The target is a phage tail assembly protein from Parasutterella, or possibly one domain of it. The starting design is a helical minibinder of 67 residues.

Target sequence: MELVYPLKFGEETITNIEFKRPKQKLIRKLGYPFALKEDGEVRFFPDIVARYISELAALPMSVVDEMDAEDVLSASAEIVSFFGKDRPMVS

Starting binder: SLRAIFEFARNQYNFASRLLISELREMAEGEAEDAEDEEESRKFVKDLKKHLAFLDRFIKRLAKKLQ

Computed backbone of the complex, before any changes:
Amino acid sequence: MELVYPLKFGEETITNIEFKRPKQKLIRKLGYPFALKEDGEVRFFPDIVARYISELAALPMSVVDEMDAEDVLSASAEIVSFFGKDRPMVS
Amino acid sequence: SLRAIFEFARNQYNFASRLLISELREMAEGEAEDAEDEEESRKFVKDLKKHLAFLDRFIKRLAKKLQ
Repeated sequence: MELVYPLKFGEETITNIEFKRPKQKLIRKLGYPFALKEDGEVRFFPDIVARYISELAALPMSVVDEMDAEDVLSASAEIVSFFGKDRPMVS
Repeated sequence: SLRAIFEFARNQYNFASRLLISELREMAEGEAEDAEDEEESRKFVKDLKKHLAFLDRFIKRLAKKLQ
């Protein structure tokens, strides 16, 4: 995933992050990062999503906390895709 | 679209079902490291069963709308 707003990590600039797939133990530990509402919309839990980004991209939470909201939303979408093949409400 | 929501819900059901079956198998085989891990597994199973129950109702409701 390419970042719209690059991150600083020490002297480094991060322009791209890659997510590994979550193993079952991680899902058990962190819980589901989203909920499916009665109307079919997906609601993300921001604090859980941040933990998934940190674990799956191997980034410190302090770096994840500096991510732009647009990039967090994109990351949320990628993370949700690990819980199945397709998404409802795809436009 | 309503069809896309239906397919997503079915995919979520299948994924959660596989997690539940895998977790139950691990518990039956005594794979837990300690009592804390075992309690974590029981909570996860309970949460997965609730999630699956919701998905089952939701999928059935959507299937009727798609008739």

The target's site spans a helix bearing Gln24, Ile27 and Arg28, strands bearing Phe34, Leu36 and Val42, and loops that include Tyr32, Glu38 and Phe83. All structures and binding effects described here are computed predictions, not measurements. Each round mutates the incumbent, the best design so far. Mutated residues belong to the binder, and their contact partners to the target.

## Round 1: A32I and F58L

Ala32, in the binder's loop, has no lasting contact, while Phe58 in helix 2 rests against target Leu36 and Gly40. What follows from enlarging one and shrinking the other?

Prediction: The pair scores above the starting design and becomes the incumbent. Ile32 grazes Arg28, Leu58 keeps Leu36, and binder Ile5 and Phe54 reach Gly40 and Lys37, respectively. The smaller leucine may let the helices settle closer, though neither mutation is tested alone.

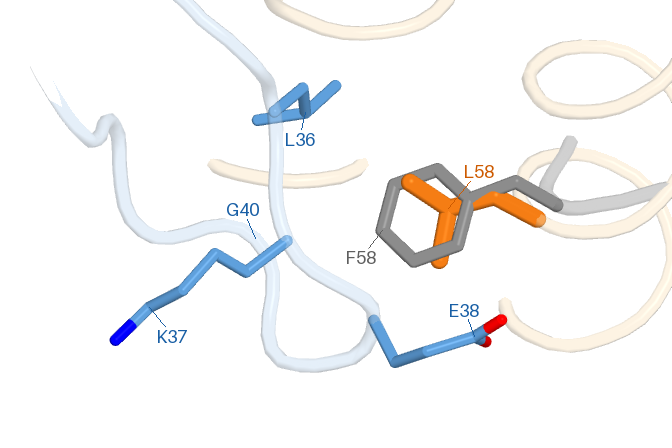
F58L is shown near Leu36, Lys37, Glu38 and Gly40, with the old side chain gray, the new one orange and target residues blue. Each close-up shows one of several predicted models, with close polar atoms joined by dashes; some don't hold up in repeat predictions, and the text doesn't count them.

## Round 2: N11D and A35E

Asn11 in helix 1 lies against target Gly84, and Ala35 in helix 2 has no regular partner. How does the binder fare with acids at both?

Prediction: A predicted gain, and both mutations are kept. Asp11 retains Gly84 and adds Arg87, whose positive charge may suit it. Glu35 makes no lasting contact, so any contribution is probably indirect.

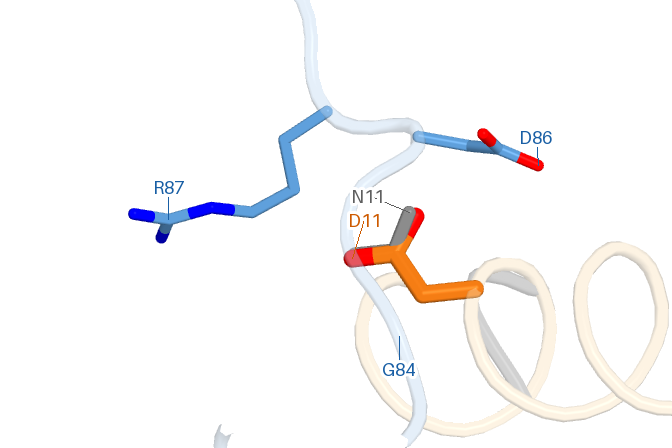
N11D is shown with target Gly84, Asp86 and Arg87.

## Round 3: L58Y and R61K

In the incumbent's model, Leu58 meets target Leu36 and Gly40, while Arg61 forms a salt bridge with Glu38 and hydrogen-bonds to its backbone. What do tyrosine and lysine bring?

Prediction: The variant scores far below the incumbent. Tyr58 hydrogen-bonds to the backbone of Glu38 and Gly40, but Lys61 only brushes Glu38, and binder Ile5 loses Gly40. The new bonds apparently cannot repay the lost arginine interactions or the added bulk.

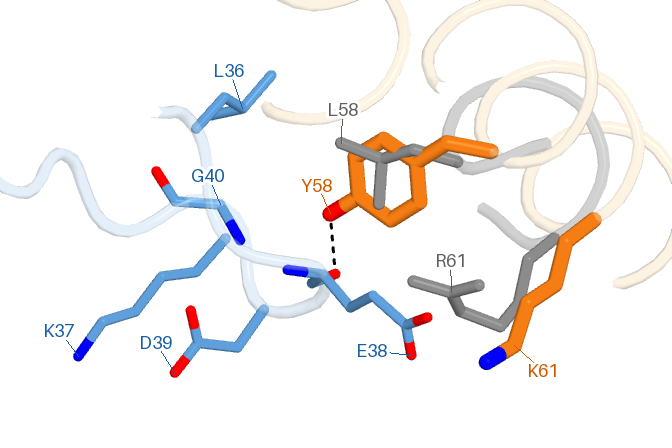
L58Y and R61K appear beside target residues Leu36 through Gly40.

## Round 4: E29N and H51N

Binder Glu29 has no regular partner, and His51 in helix 2 leans on target Tyr32. Does asparagine at both positions matter?

Prediction: Predicted binding is essentially unchanged, so the incumbent stays. Asn29 remains unengaged and Asn51 only skims Tyr32, but binder Leu19 now reaches that ring, perhaps compensating.

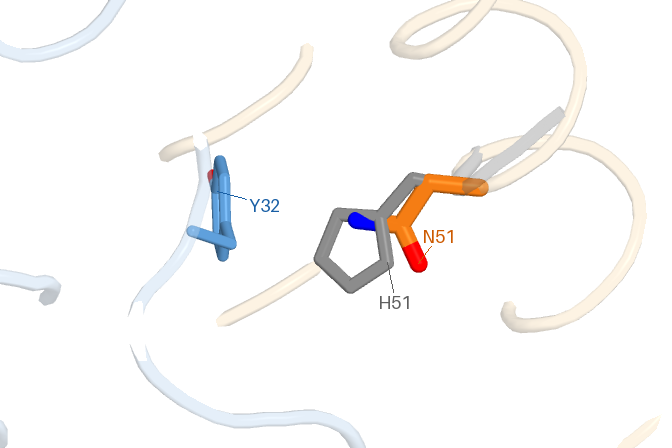
H51N is shown next to target Tyr32.

## Round 5: E23G and S41V

Glu23 in helix 1 hydrogen-bonds to target Gln24 and forms a salt bridge with Arg28, which binder Ser41 lightly touches. What happens with glycine and valine?

Prediction: A large predicted loss, with no reliable placement of the binder. Glycine removes the side chain behind those polar interactions and tends to loosen helices, making it the likelier cause, although valine may contribute.

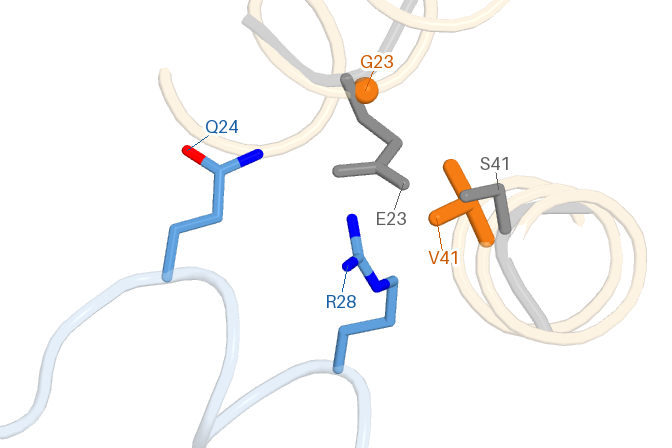
E23G and S41V are overlaid on the incumbent's pose near target Gln24 and Arg28.

## Round 6: D11E and F15V

Asp11 contacts target Gly84 and Arg87. One helical turn away, Phe15 sits against Ile27, Phe83 and Gly84. How do a longer acid and a smaller hydrophobic residue compare?

Prediction: They are predicted to impair binding severely. Val15 retains only Phe83, and Glu11 just brushes Phe83 and Gly84. Valine probably leaves empty much of the space the ring filled.

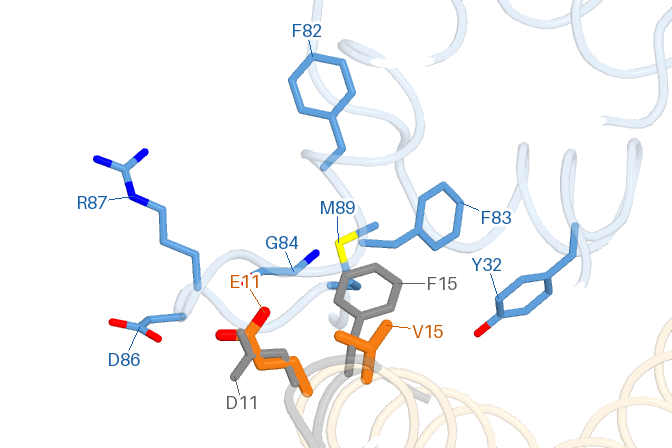
F15V and D11E are shown among target Tyr32, Phe83, Gly84 and Arg87.

## Round 7: E26M, E40D and H51N

Binder Glu26 grazes target Arg28, Glu40 forms a salt bridge with it, and His51 rests on Tyr32. What is the combined effect of these mutations?

Prediction: This design is predicted to bind better and becomes the incumbent. Met26 lies against Gln24, Asp40 touches Arg28 without the bridge, and Asn51 skims Tyr32, which binder Leu19 again reaches. Binder Arg61 loses its bridge to Glu38, and Gln12 its packing against Phe83. Since H51N was part of a neutral pair earlier, methionine's new packing or the shorter acid may account for the gain.

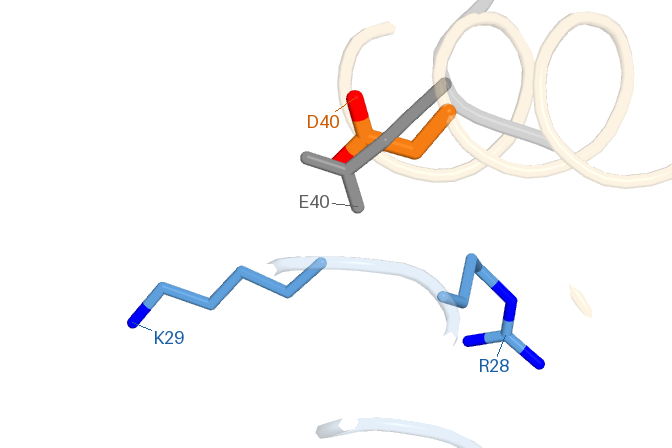
E40D is shown with target Arg28 and Lys29.

## Round 8: Q12H and D40W

Gln12 in helix 1 touches target Phe34 and hydrogen-bonds to the backbone of Phe83, while Asp40 adjoins Arg28. Do rings suit these positions?

Prediction: The variant scores far below the incumbent, and its binding mode is uncertain. Histidine may miss glutamine's backbone bond, and tryptophan puts bulk where an acid faced a positive charge. Either could be responsible.

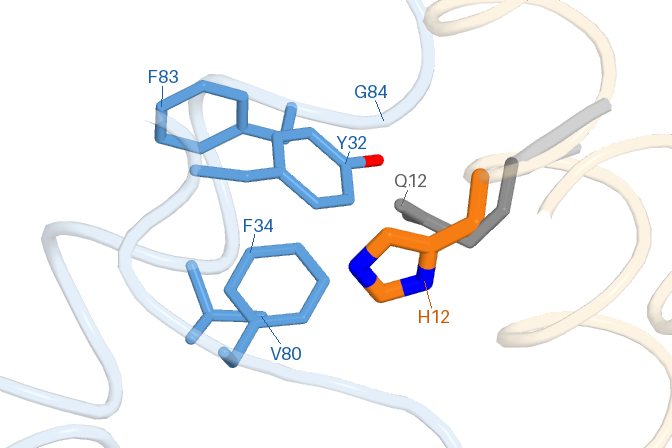
Q12H appears with target Tyr32, Phe34, Val80, Phe83 and Gly84.

## Round 9: I5Q, F8M and E23W

Along helix 1, Ile5 meets target Gly40, Phe8 nestles among Leu36, Val42 and Val80, and Glu23 engages Gln24 and Arg28. What comes of replacing them all?

Prediction: Predicted binding falls sharply, leaving no trustworthy model of the complex. Hydrophobic packing and a salt bridge are probably disturbed together, so no single mutation can be blamed.

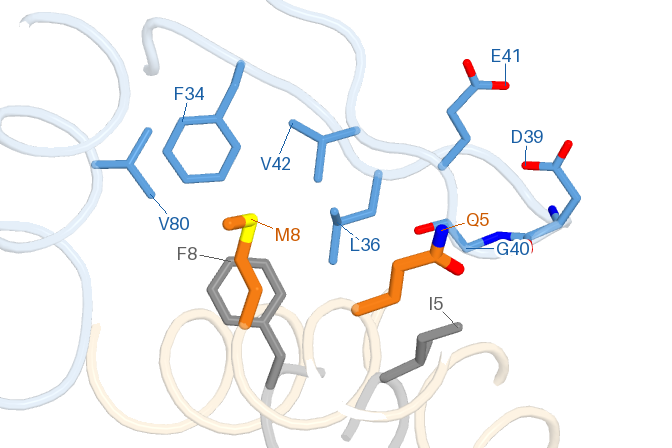
F8M and I5Q are shown near target Leu36, Gly40, Val42 and Val80.

## Round 10: D11R, D37N and F54R

Asp11 touches target Gly84, close to the like-charged Asp86. In helix 2, Asp37 brushes Lys25 and Arg28, and Phe54 covers Leu36, Lys37 and Glu38. How does a more positive binder do?

Prediction: The result is a predicted loss. Arg11 keeps Gly84, Asn37 disengages, and Arg54 only grazes Ala35 and Leu36. Binder Arg18 now lies near the like-charged target Arg87. Losing the aromatic packing may outweigh any relief of repulsion at Asp86.

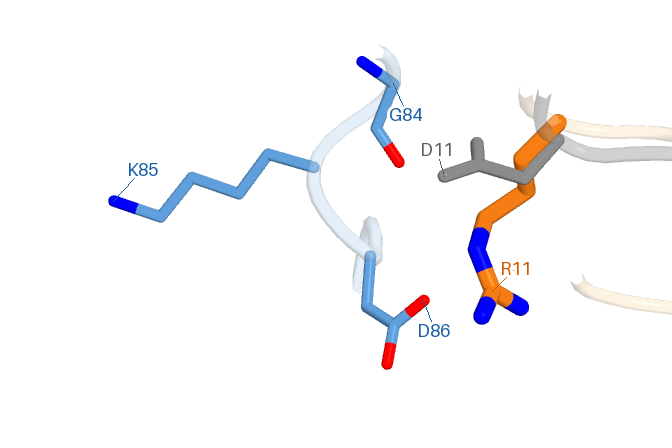
D11R is shown beside target Gly84, Lys85 and Asp86.

## Round 11: L19N and R25Q

Leu19 in helix 1 fits against target Gln24, Ile27 and Tyr32, its backbone hydrogen-bonding to Gln24. Binder Arg25 has no regular partner. What do two amides do here?

Prediction: They are predicted to impair binding greatly. Asn19 keeps Gln24 and hydrogen-bonds to Tyr32 but loses Ile27, while Gln25 stays unengaged. This spot appears to value nonpolar cover over another hydrogen bond.

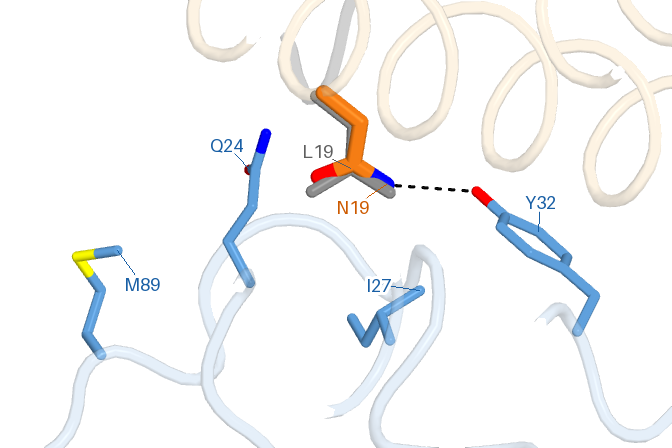
L19N is shown with target Gln24, Ile27, Tyr32 and Met89.

## Round 12: F8I, F54N and R61E

Phe8 contacts target Leu36, Val42 and Val80, Phe54 spans Leu36 to Glu38, and Arg61 bonds to the Glu38 backbone. What follows from removing both rings and reversing the charge?

Prediction: The design scores far below the incumbent. Ile8 reaches only Leu36, Asn54 loses contact, and Glu61 sits near the equally negative Glu38. Thinner packing and repulsion probably add up.

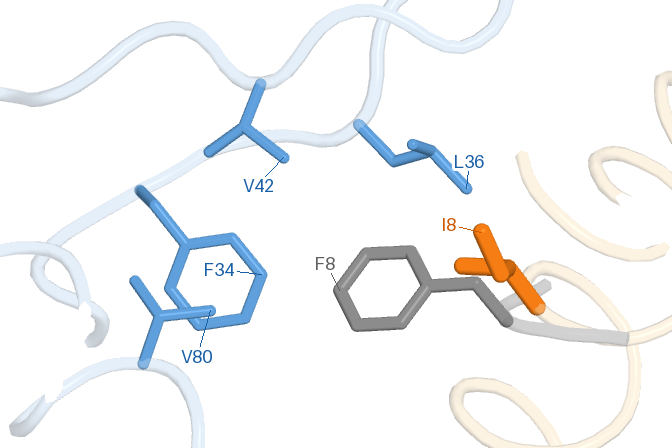
F8I appears among target Phe34, Leu36, Val42 and Val80.

## Round 13: Q12F and I32Y

Gln12 touches target Phe34 and bonds to the Phe83 backbone, while the binder's loop residue Ile32 grazes Arg28. How do aromatic replacements fare?

Prediction: A large predicted loss. Phe12 meets target Tyr32, Phe34 and Phe83 but cannot make the side-chain hydrogen bond, and the binder's new tyrosine finds no partner. Binder Phe8 also shifts off Val42, suggesting that the added ring displaces its neighbours.

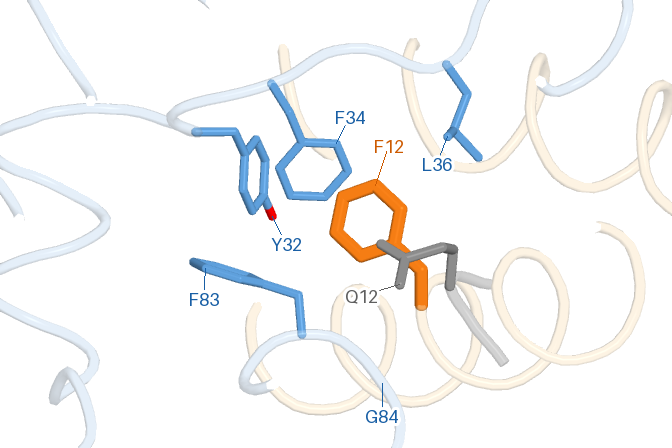
Q12F is shown with target Tyr32, Phe34, Leu36, Phe83 and Gly84.

## Round 14: D37T and F44H

In helix 2, Asp37 lightly touches target Lys25 and Arg28, and Phe44 presses against Ile27 and Arg28. Can threonine and histidine stand in?

Prediction: The variant is predicted to bind far worse, with no dependable docking. A smaller, polar ring may cover Ile27 poorly, though losing the acid near basic residues could also matter.

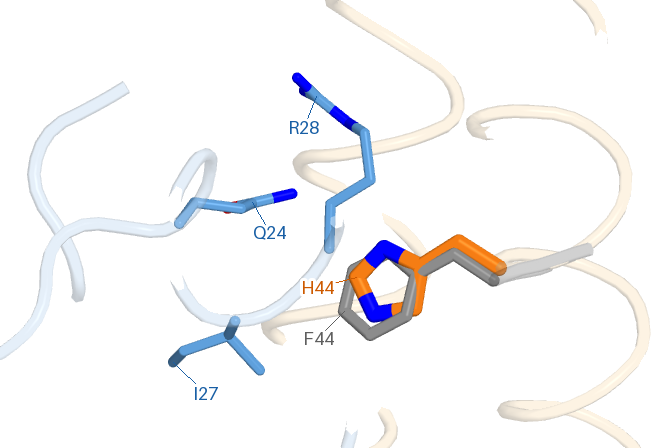
F44H is overlaid on the incumbent's pose beside target Gln24, Ile27 and Arg28.

## Round 15: F8W and F15Y

Phe8 lies among target Leu36, Val42 and Val80, and Phe15 against Phe83 and Gly84. What changes with larger aromatic side chains?

Prediction: The pair scores below the incumbent. Both rings keep their partners, so their own contacts do not explain the drop. Binder Leu58 loses Leu36 and Arg18 loses a salt bridge to Asp86, perhaps because the extra bulk shifts the fit.

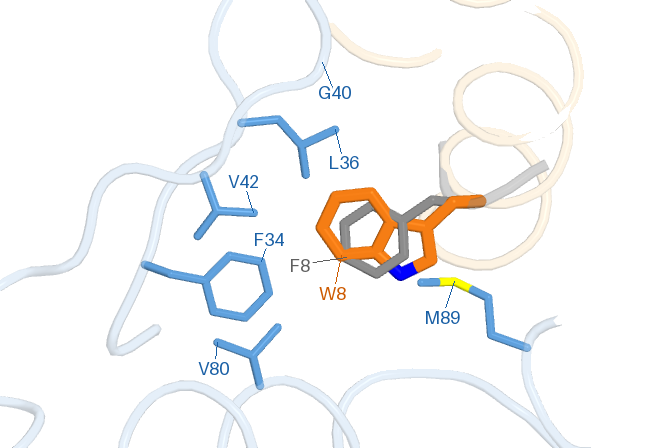
F8W is shown near target Phe34, Leu36, Val42 and Val80.

## Round 16: A9N and E23Q

Ala9 in helix 1 skims target Leu36. Glu23 hydrogen-bonds to Gln24 and pairs with the charge of Arg28. Do amides serve in their place?

Prediction: Predicted binding drops steeply, and the binder's position is unresolved. Glutamine keeps glutamate's shape but not its charge, pointing to the salt bridge, although a polar Asn9 beside Leu36 could also be costly.

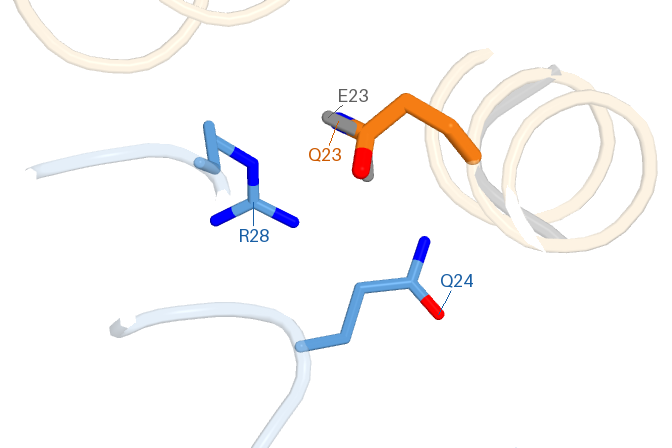
E23Q is overlaid on the incumbent's pose near target Gln24 and Arg28.

## Round 17: F15M and D37T

Phe15 rests on target Phe83 and Gly84, and Asp37 brushes Lys25 and Arg28. What is the effect of a flexible methionine and a neutral threonine?

Prediction: The variant scores far below the incumbent. Met15 holds only Phe83, as valine did, and Thr37 has no lasting contact. A flat ring may fit best here, but D37T also appeared in an earlier large loss and could share the cause.

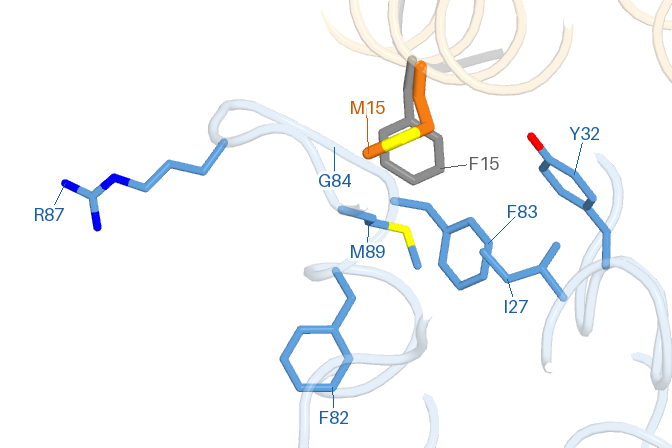
F15M appears with target Ile27, Tyr32, Phe83 and Gly84.

## Round 18: L48M and N51D

Leu48 and Asn51 in helix 2 each lightly touch target Tyr32. How much do modest substitutions there matter?

Prediction: A large predicted loss, with no credible arrangement of the complex. Such light contacts do not explain it. A partly buried charge or disturbed packing between the binder's helices is possible.

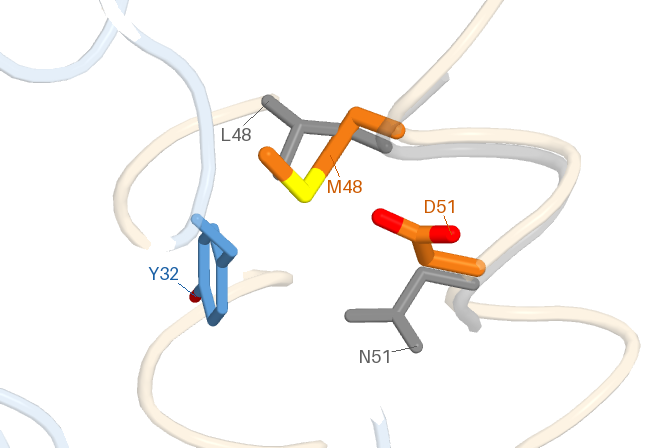
L48M and N51D are shown beside target Tyr32.

## Round 19: R25M, D37Y and F44L

Binder Arg25 has no regular partner, Asp37 grazes target Lys25 and Arg28, and Phe44 lies against Ile27 and Arg28. How do methionine, tyrosine and leucine fare?

Prediction: This design is predicted to bind far worse, and its placement is unreliable. Leucine may be too small to replace the ring, but as in round 14, Asp37 is lost too, so the effects cannot be separated.

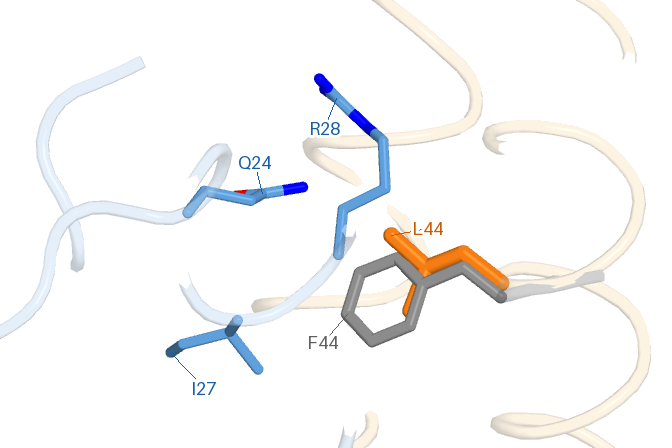
F44L is overlaid on the incumbent's pose with target Gln24, Ile27 and Arg28.

## What the target wants

The best design comes from round 7 and carries N11D, E26M, A32I, A35E, E40D, H51N and F58L. It is predicted to bind far better than the start, with a confidently modelled interface.

Final binder: SLRAIFEFARDQYNFASRLLISELRMMAEGEIEDEEDEEDSRKFVKDLKKNLAFLDRLIKRLAKKLQ

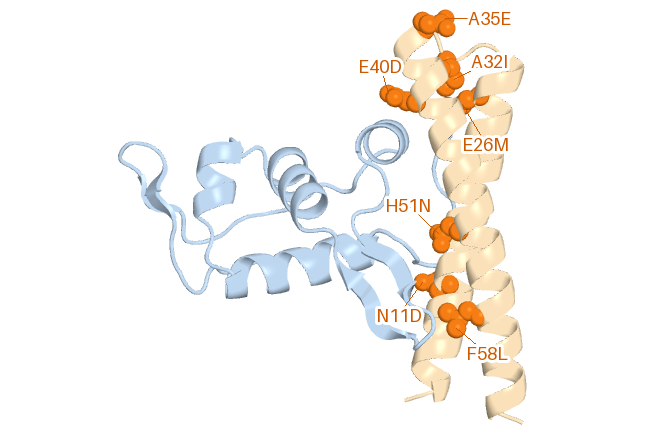
The final complex shows the target in pale blue and the binder in pale orange, with side chains that differ from the start as orange spheres.

Because mutations come in groups, the preferences of individual positions are inferences. The predictions favor phenylalanine at binder position 8 against Leu36, Val42 and Val80, at 15 against Phe83 and Gly84, at 44 against Ile27 and Arg28, and at 54 along Leu36 to Glu38. Leucine suits position 19, covering Ile27 and Tyr32, and position 58, beside Leu36.

Around this hydrophobic packing, they favor binder Gln12 for the Phe83 backbone, Glu23 for Gln24 and Arg28, and Arg61 for the Glu38 backbone. Acids at binder positions 37 and 40 face the target's basic helix, and Met26 rests against Gln24.

The predictions disfavor shrinking or enlarging the phenylalanines, removing the charge at position 23, placing acids at 51 or 61, and putting a ring at 12. Above all, they discourage trading a well-fitted hydrophobic side chain for a polar one, even when that adds a hydrogen bond.